# Reading a binding site through an antibody's changes

A phenylalanine on one strand of this target has four VH side chains gathered against it. Around it lie nonpolar strand residues, an acidic neighbor and, farther off, a few positive charges. That mixture makes the site a good lesson in matching side chains to surroundings.

The target is a DUF1573 domain-containing protein from the bacterium Peterkaempfera, and the binder is an antibody Fv, made of a VH and a VL domain. Nobody has measured binding here: the structures and the effects of each change all come from a structure prediction model.

Target sequence: MQGRGNAVKDVELSGVPEDTAHGHPAATVKITNHTDRSASYAVQVDFEDSSGKTVETTVTALRNLGPGQTATLLTFGEKPAAAPTTPKIAKAQRD

Starting design: VH: QVQLVQSGAEVKKPGSSVKVSCKVSGGFVRALDVNWVRQAPGQGLEWMGRIFFIYGMANYAQKFQGRVTITADESTSTAYMELSSLRSEDTAVYYCARPPTGLVPDIWGQGTMVTVSS VL: DIQMTQSPSSLSASVGDRVTITCQASQDVDDDVNWYQHKPGKAPNLLISDATKLQTGVPSRFSGSGSGTHFTFTISSLQPEDIATYYCQHYEIGLGSTFGQGTKLEIK

Here is the predicted structure of the unmutated complex.
Amino acid sequence: MQGRGNAVKDVELSGVPEDTAHGHPAATVKITNHTDRSASYAVQVDFEDSSGKTVETTVTALRNLGPGQTATLLTFGEKPAAAPTTPKIAKAQRD
Amino acid sequence: QVQLVQSGAEVKKPGSSVKVSCKVSGGFVRALDVNWVRQAPGQGLEWMGRIFFIYGMANYAQKFQGRVTITADESTSTAYMELSSLRSEDTAVYYCARPPTGLVPDIWGQGTMVTVSS
Amino acid sequence: DIQMTQSPSSLSASVGDRVTITCQASQDVDDDVNWYQHKPGKAPNLLISDATKLQTGVPSRFSGSGSGTHFTFTISSLQPEDIATYYCQHYEIGLGSTFGQGTKLEIK
């Protein structure tokens, strides 16, 4: 299921190496501003277990991303995870 | 278990500034955001702004734009809210809070009383 | 900014009564509405997130419903410890938030 919000198409998620994640659920959040104006972004990432259940939700954000520019952010779950999780875009907002 | 501990009460004169700190103990601060909410005597709750520790991105309520600055120092696990050009109506209890994310419960600091008087 | 208009401003009810508080958003906010309980001398306490999601440890007599612009908070059987001021809050992830004006709940 697609995430919610007016900026979902501007966002791509990818993995994070374990030595960067330090055992936490983690995702790389790549944001490309496809508009002609500077914009601020907020992205909610849900981390799902192998059954598809959300076990942690995170939010990350960026101010004043210029038109056509791309930024890469990290987002981390607060608790270490005993088993692998899969990040999903739950919501992405552009202001 | 994450806890939010705020700086102590302050008495300020009109026209001055106040900077309230919010230290996060426990937890992994790169995963956290901090919200600032105030309540004036006899009034309701008022959201002021929010910051994420990672990358230091802050957003402000329109009412406080230009008067509030929210910052965070990841190395000390401390967020700050600074309100300038103080007026008597800024007398309030100021809270830092962490909104719920996933299964993490909602957590509030103990509050900081700021009194603005001549 | 989104405005959250909460009704009523105050409410007096008896133990065992069903209590209903409403919140109207100035525009469509999906289900991005929280409900807080605030007792004097304590920090606010989140009861309901995302319009309907009961928080861990919150008694099942509390519930929330709605989406879009109209939201309802209900206490199915009022208890003496429920004396508090209740707030709806619009929470847009990372970008902003607004509280309603609050509803002061008293026991007759």

Residues are numbered sequentially along each chain shown, not by an antibody numbering scheme.

The phenylalanine is target F76. In the starting design, VH F28, R30, A31 and I54 packed against it, while VH R98 formed a salt bridge with target E78. VH F52 and M57 covered the nonpolar stretch around target A61. On the other side, VL D30, D31 and D32 paired with target R4, and VL I93 and L95 packed near target A42.

## 1. VH L103K

L103 sits in CDR-H3, where it made only light contact with target V55. This variant replaced it with lysine.

Predicted binding was reduced, so the starting design remained the current lead. K103 still made only light contact with V55, so the contacts don't explain the drop. A charge beside a nonpolar valine may be part of it.

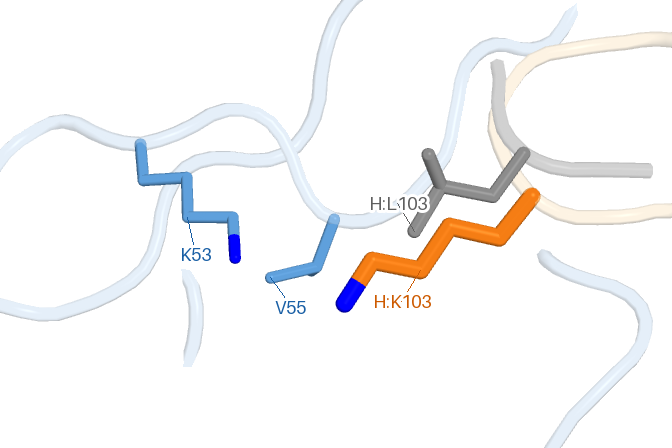
Close-up of VH L103K near target K53 and V55, with the old side chain in gray, the new one in orange and the target's residues in blue. Here and below, any dashes link polar atoms that lie close in one sampled model; the description keeps to bonds found in a majority of the models.

## 2. VH F28S, VL D30Q and VL E92S

F28, in CDR-H1, packed on target H24 and F76. D30, in CDR-L1, held a salt bridge with target R4, and E92, in CDR-L3, lightly touched target Q93. All three changed together, to serine, glutamine and serine.

The variant was predicted to bind far more weakly and was dropped. The model settled on no reliable pose, so there are no new contacts to read. The set removed an aromatic ring and two negative charges, which may have mattered, but the changes can't be separated.

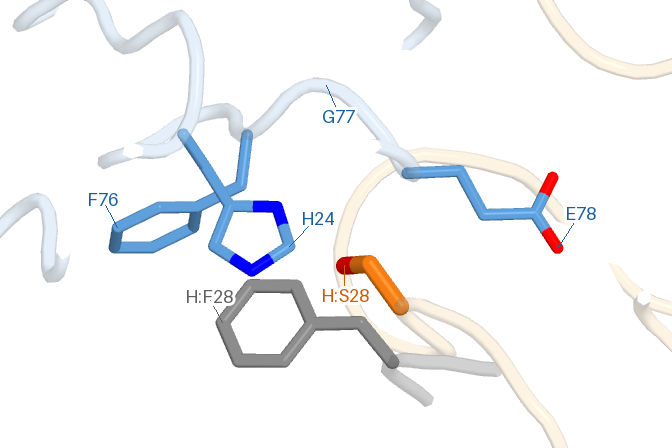
Close-up of VH F28S, laid onto the earlier design's pose, near target H24, F76, G77 and E78.

## 3. VH G27P, VL D30V and VL L95M

G27 in CDR-H1 had no steady contact with the target. D30 paired with target R4, and L95 in CDR-L3 packed on target A42. The changes brought in proline, valine and methionine.

This combination was expected to hurt binding badly, and the lead stayed as it was. Again the predicted pose was unreliable. Valine can't replace aspartate's charge opposite R4, a plausible contributor, though nothing here isolates it.

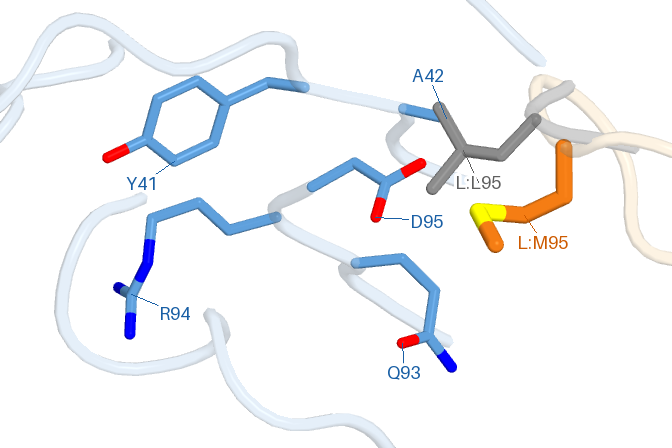
Close-up of VL L95M, laid onto the earlier design's pose, near target Y41, A42, Q93, R94 and D95.

## 4. VH F28T, VH Y55F and VL D31M

F28 packed on target H24 and F76. Y55, in CDR-H2, packed on target L73, and its side chain hydrogen-bonded to the backbone of L74. VL D31 formed a salt bridge with target R4. The variant put threonine, phenylalanine and methionine in their places.

A large loss of predicted binding followed, and none of the changes was kept. With no dependable pose, the new contacts are unknown. Phenylalanine lacks the hydroxyl that lets tyrosine hydrogen-bond, but the other two changes could equally be responsible.

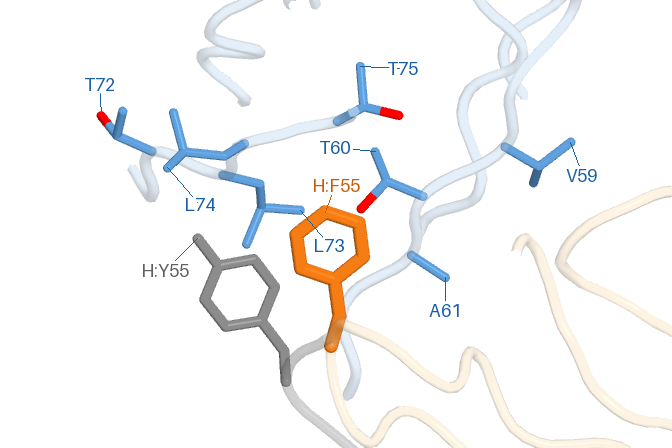
Close-up of VH Y55F, laid onto the earlier design's pose, near target V59, T60, A61, T72, L73, L74 and T75.

## 5. VH G27E, VH I54A and VH T101S

G27 made no steady contact. I54, in CDR-H2, packed on target L74 and F76, and the side chain of T101, in CDR-H3, hydrogen-bonded to the backbone of target T57. They became glutamate, alanine and serine.

Predicted binding was sharply reduced, leaving the starting design in the lead. The model gave no trustworthy pose. Alanine offers much less nonpolar surface than isoleucine, which may have weakened the packing, but the trial doesn't show which change did the damage.

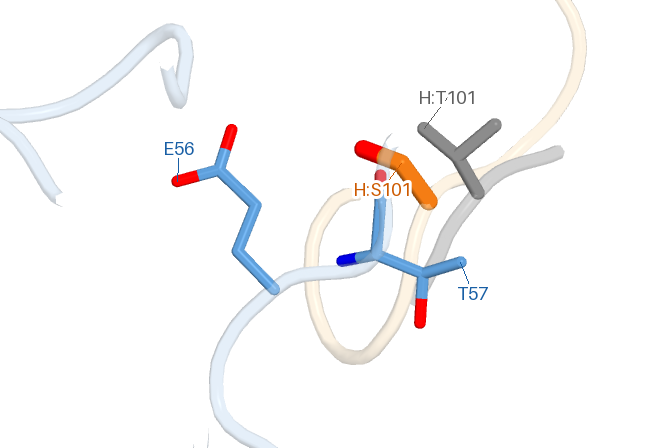
Close-up of VH T101S near target E56 and T57.

## 6. VH F28Y

Here F28 changed alone, to tyrosine. The phenylalanine packed on target H24 and F76.

Predicted binding was essentially unchanged, and the lead kept F28. Y28 still packed on H24 and F76 and also reached E78. The likely reason for the even result is that tyrosine keeps the aromatic ring.

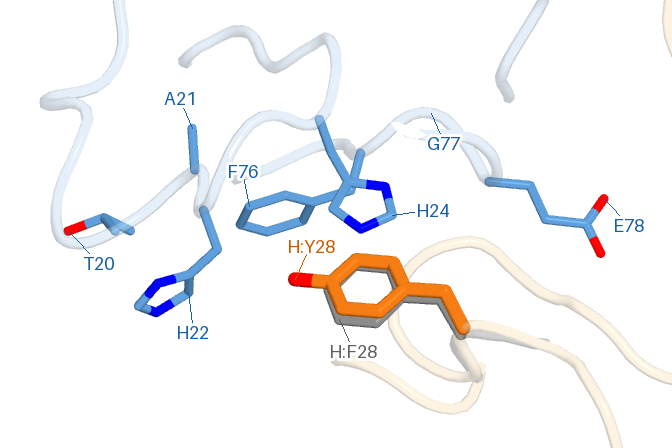
Close-up of VH F28Y near target T20, A21, H22, H24, F76, G77 and E78.

## 7. VH G102D, VH V104T and VL D32M

In CDR-H3, G102 lightly touched target T57, and V104 lightly touched E56 and E78. VL D32, in CDR-L1, formed salt bridges with target R4 and K91. The variant carried aspartate, threonine and methionine instead.

The model saw no real difference in binding, so the lead stayed put. D102 had no steady contact, T104 only brushed E78, and M32 lightly touched K91 and Q93. Elsewhere, VH L103 gained packing on E56, while VL I93 lost V59. Losing the D32 salt bridges carried no visible net cost in this set, though another change may have masked one.

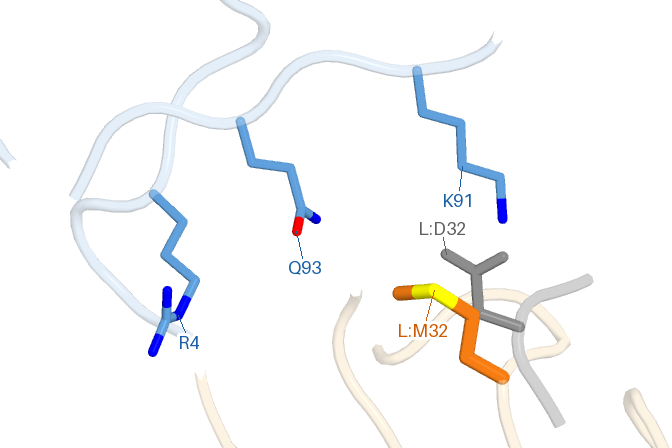
Close-up of VL D32M near target R4, K91 and Q93.

## 8. VH G102K, VL D32E and VL L95F

The same G102 and D32 changed again, this time to lysine and glutamate, along with L95, which packed on target A42 and became phenylalanine.

This variant was predicted to bind more tightly and became the current lead, so all three changes were carried forward. F95 packed on R4, S40, Y41, A42, Q93 and D95. E32 kept the salt bridge with K91 but not the one with R4, and K102 lightly touched Q44. VH L103 gained packing on T54 and E56, while VL I93 lost V43. Phenylalanine's larger surface probably accounts for the wider contact at position 95, but the gain belongs to the set.

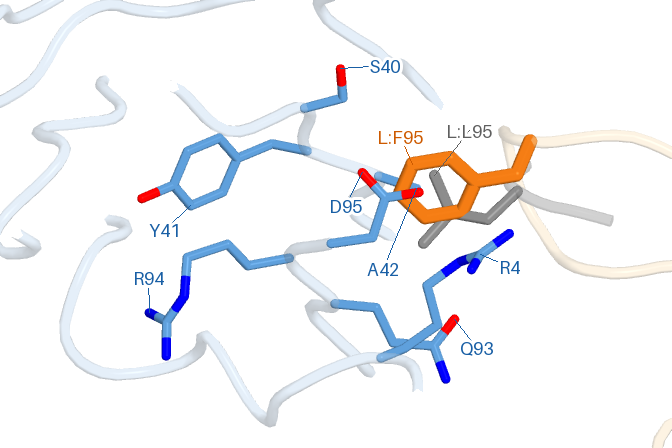
Close-up of VL L95F near target R4, S40, Y41, A42, Q93, R94 and D95.

## 9. VL G94D

G94, in CDR-L3, lightly touched target A42, V59 and A61. Aspartate replaced it as the only change.

The change was predicted to diminish binding severely, and G94 stayed. D94 packed on A42 and Q93 but put a negative charge close to target D95, and neighboring F95 lost its packing on A42. Repulsion between the like charges is a likely reason.

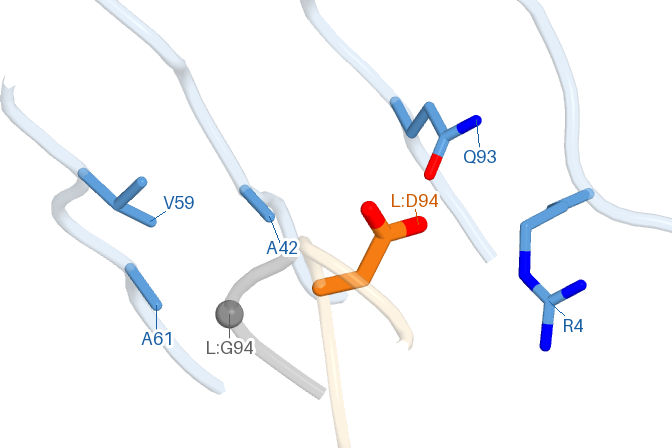
Close-up of VL G94D near target R4, A42, V59, A61 and Q93.

## 10. VH Y55I

Y55 still packed on target L73 and hydrogen-bonded through its side chain to the backbone of L74. Isoleucine took its place, with nothing else altered.

The predicted loss was large, and the lead kept its tyrosine. No reliable pose emerged. Isoleucine's side chain is nonpolar and can't supply the hydrogen bond, which probably contributed.

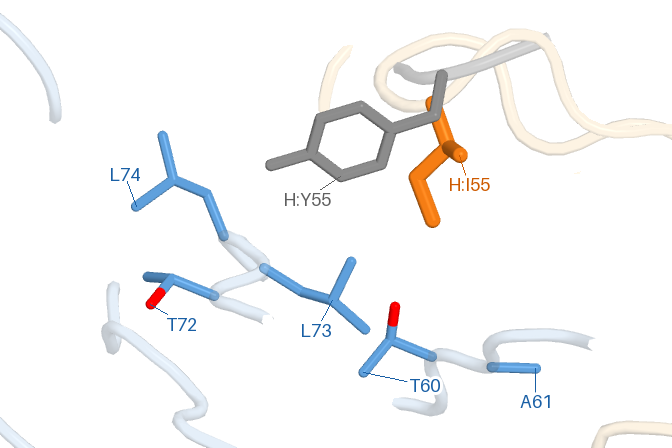
Close-up of VH Y55I near target T60, A61, T72, L73 and L74.

## 11. VH M57N

M57, in CDR-H2, packed on target A61, L62 and R63. This variant changed it to asparagine.

Predicted binding improved, and N57 joined the current lead. The broad packing gave way to a side-chain hydrogen bond to the backbone of A61. Asparagine's polarity, which makes that bond possible, likely suits this spot better than methionine's nonpolar bulk.

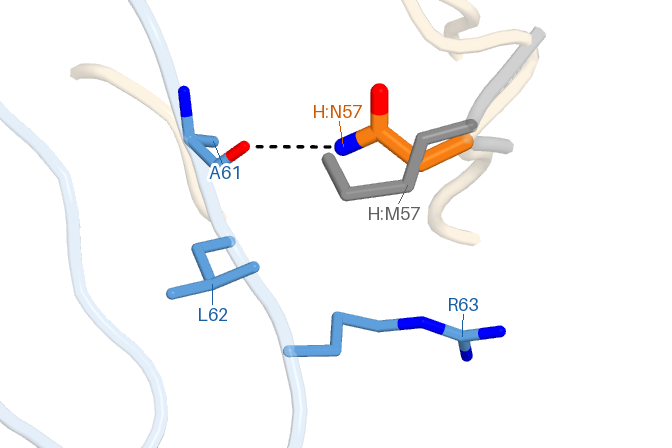
Close-up of VH M57N near target A61, L62 and R63.

## 12. VH N57M, VH T101L and VH L103V

N57 hydrogen-bonded to the backbone of target A61. T101 now touched T57 only lightly, and L103 packed on T54, V55 and E56. The variant restored methionine at 57 and placed leucine at 101 and valine at 103.

It was predicted to bind more weakly than the lead, which was retained. M57 regained A61, L62 and R63, L101 packed on T57 and V59, and V103 kept T54 and E56 but lost V55. The backbone of VH A58 also hydrogen-bonded to R63. Losing N57's hydrogen bond fits the drop, but the three effects remain entangled.

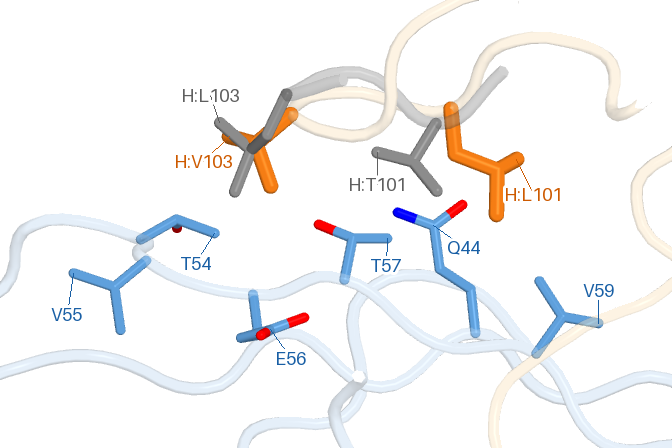
Close-up of VH L103V and T101L near target Q44, T54, V55, E56, T57 and V59.

## 13. VH F28V, VL G94N and VL F95Y

F28 packed on target H24 and F76, G94 lightly touched A42, V59 and A61, and F95 packed broadly from R4 to D95. They became valine, asparagine and tyrosine.

Binding was predicted to fall steeply, so the lead was untouched. The model offered no pose firm enough to read. Valine has no aromatic ring to set against F76, one possible factor among three.

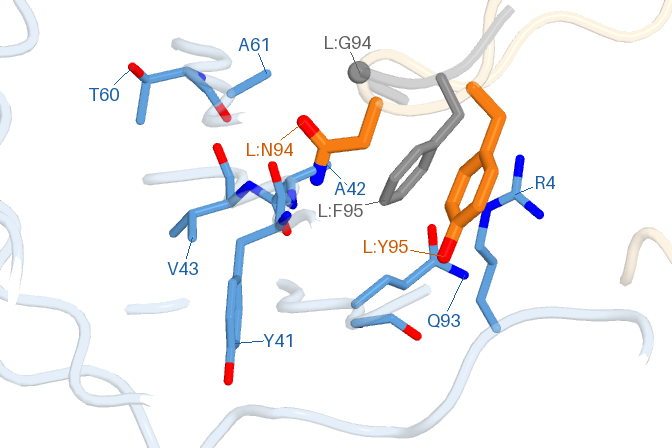
Close-up of VL F95Y and G94N, laid onto the earlier design's pose, near target R4, Y41, A42, V43, T60, A61, Q93 and R94.

## 14. VH L103K

The first change returned in a new setting: L103 now packed on target T54, V55 and E56. Lysine replaced it alone.

This time the predicted loss was large, and L103 remained. K103 only lightly touched T54 and V55. Leucine had more packing to lose here than in the starting design, which may explain the heavier penalty.

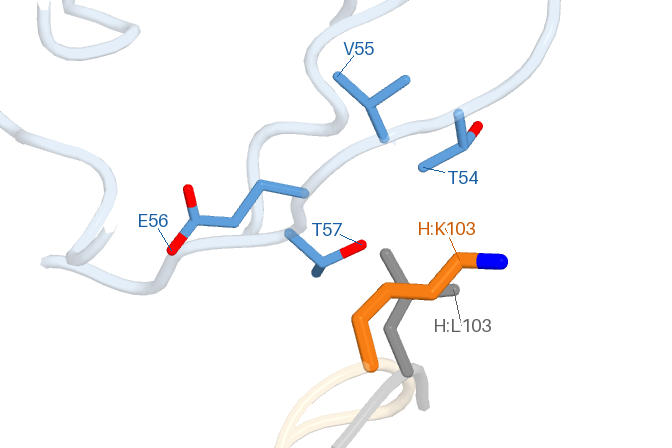
Close-up of VH L103K near target T54, V55, E56 and T57.

## 15. VH F52L, VH T101V and VL I93L

F52, in CDR-H2, packed on target V59 and A61, and T101 lightly touched T57. VL I93 packed on A42, V43, Q44, V59 and K91. Leucine, valine and leucine replaced them.

The variant was expected to bind much more weakly, and the lead held. L52 only brushed T60, V101 packed on T57, and L93 kept just Q44 and V59. VH L103 also lost E56. The smaller, nonaromatic L52 may have given up useful packing, but the changes came together.

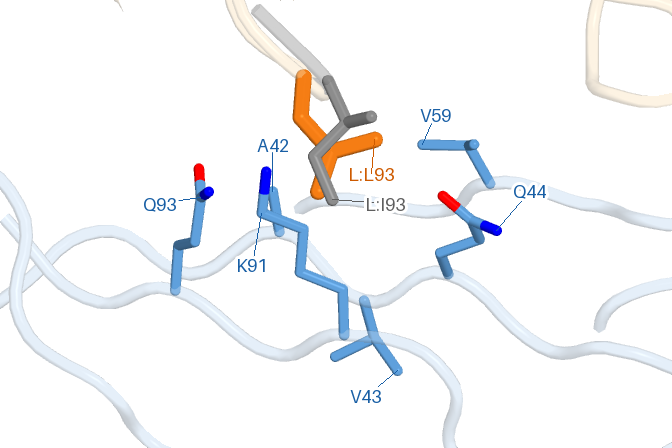
Close-up of VL I93L near target A42, V43, Q44, V59, K91 and Q93.

## 16. VH Y55V, VL Q27S and VL F95I

Y55 held its contacts with target L73 and L74, Q27 in CDR-L1 lightly touched Q2 and G3, and F95 packed broadly from R4 to D95. The replacements were valine, serine and isoleucine.

Predicted binding dropped heavily, and all three changes were discarded. V55 kept L73 but lost the hydrogen bond to L74, S27 had no steady contact, and I95 packed only on A42. VL I93 lost A42 and K91. New contacts from VH F28 to H22 and from the R30 side chain to the T20 backbone didn't compensate. Loss of aromatic surface at 95 is a reasonable suspect, not a proven one.

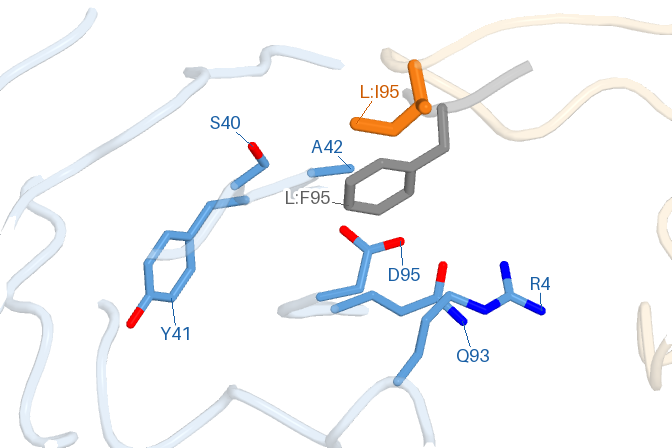
Close-up of VL F95I near target R4, S40, Y41, A42, Q93 and D95.

## 17. VH Y55T, VH L103N and VL I93V

Y55 and its L74 hydrogen bond were in play again, with L103, which packed on target T54, V55 and E56, and I93, which packed on five residues from A42 to K91. They became threonine, asparagine and valine.

The combination was predicted to weaken binding, and the lead stood. T55 kept L73 but not the bond to L74, N103 had no steady contact, and V93 packed only on V59. VH R30 gained a side-chain hydrogen bond to the T20 backbone. Smaller or more polar side chains probably cost packing overall, without showing which loss mattered most.

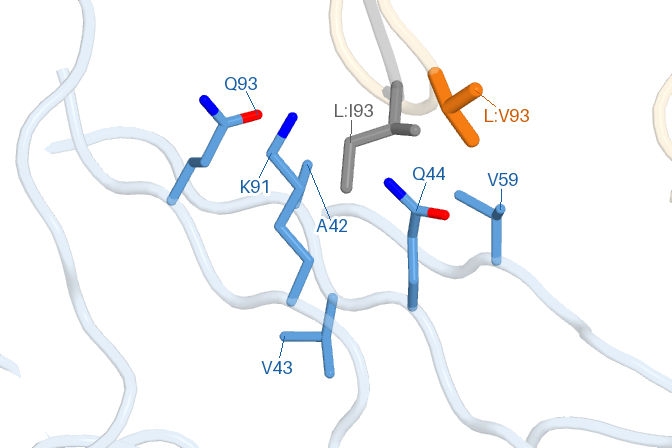
Close-up of VL I93V near target A42, V43, Q44, V59, K91 and Q93.

## 18. VH L32I, VH T101L and VH V104R

L32, in CDR-H1, packed on target E78. T101 lightly touched T57, and V104 lightly touched K79. This variant introduced isoleucine, leucine and arginine.

The set was predicted to boost binding, and all three changes entered the lead. I32 still packed on E78, L101 packed on T58 and V59, and R104 formed a salt bridge with E78. VL I93 lost A42 and K91. Arginine's positive charge suits acidic E78, a likely contributor, though the changes weren't tested apart.

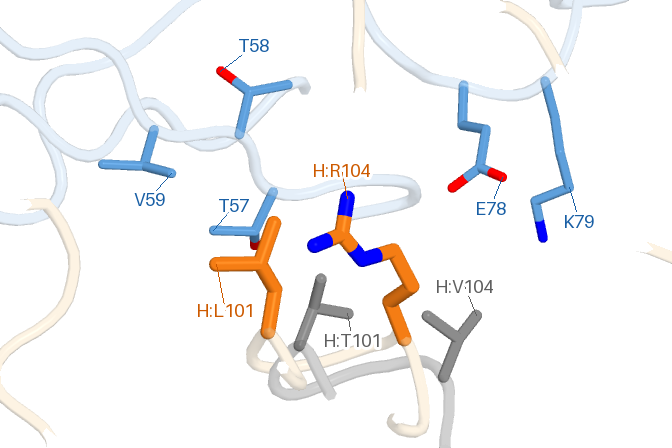
Close-up of VH T101L and V104R near target T57, T58, V59, E78 and K79.

## The final design

The last variant is the overall best, with predicted binding far better than the starting design's. It carries VH L32I, M57N, T101L, G102K and V104R, with VL D32E and L95F.

Final design: VH: QVQLVQSGAEVKKPGSSVKVSCKVSGGFVRAIDVNWVRQAPGQGLEWMGRIFFIYGNANYAQKFQGRVTITADESTSTAYMELSSLRSEDTAVYYCARPPLKLRPDIWGQGTMVTVSS VL: DIQMTQSPSSLSASVGDRVTITCQASQDVDDEVNWYQHKPGKAPNLLISDATKLQTGVPSRFSGSGSGTHFTFTISSLQPEDIATYYCQHYEIGFGSTFGQGTKLEIK

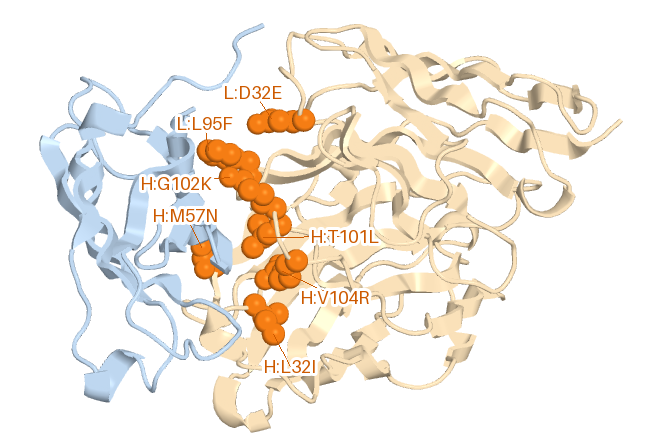
The whole final complex, with the target in pale blue, the binder in pale orange and the side chains that differ from the start as orange spheres.

## What this target wants from a binder

The predictions favor an aromatic side chain at VH 28, against H24 and F76. Tyrosine matched phenylalanine there, while serine, threonine and valine appeared only in losing combinations. VH 55 favors tyrosine, which packs on L73 and hydrogen-bonds to the L74 backbone. Isoleucine alone was costly, and no variant without the tyrosine did well.

At VH 57, the predictions favor a polar asparagine that can reach the A61 backbone. VH 103 favors leucine beside T54, V55 and E56; lysine hurt twice on its own, and valine and asparagine did no better in mixed sets. Keeping VH F52 and I54 is prudent, though their replacements were never tested alone.

Charge should match the neighborhood. In the final model, VH R98 and R104 pair with E78, VH K102 with D46, VL E32 with K91 and VL E92 with R4. These pairings look sensible, but their separate values are unknown, and losing the salt bridges of VL D32 once came at no net cost.

On VL, a broad phenylalanine at 95 is favored across R4, S40, Y41, A42 and Q93, with the caveat that it was always changed in company. Glycine is the safer choice at VL 94, and a negative charge there, close to D95, is best avoided. VH 101 stays open: leucine appeared in both a losing and a winning set, so its value may depend on its partners.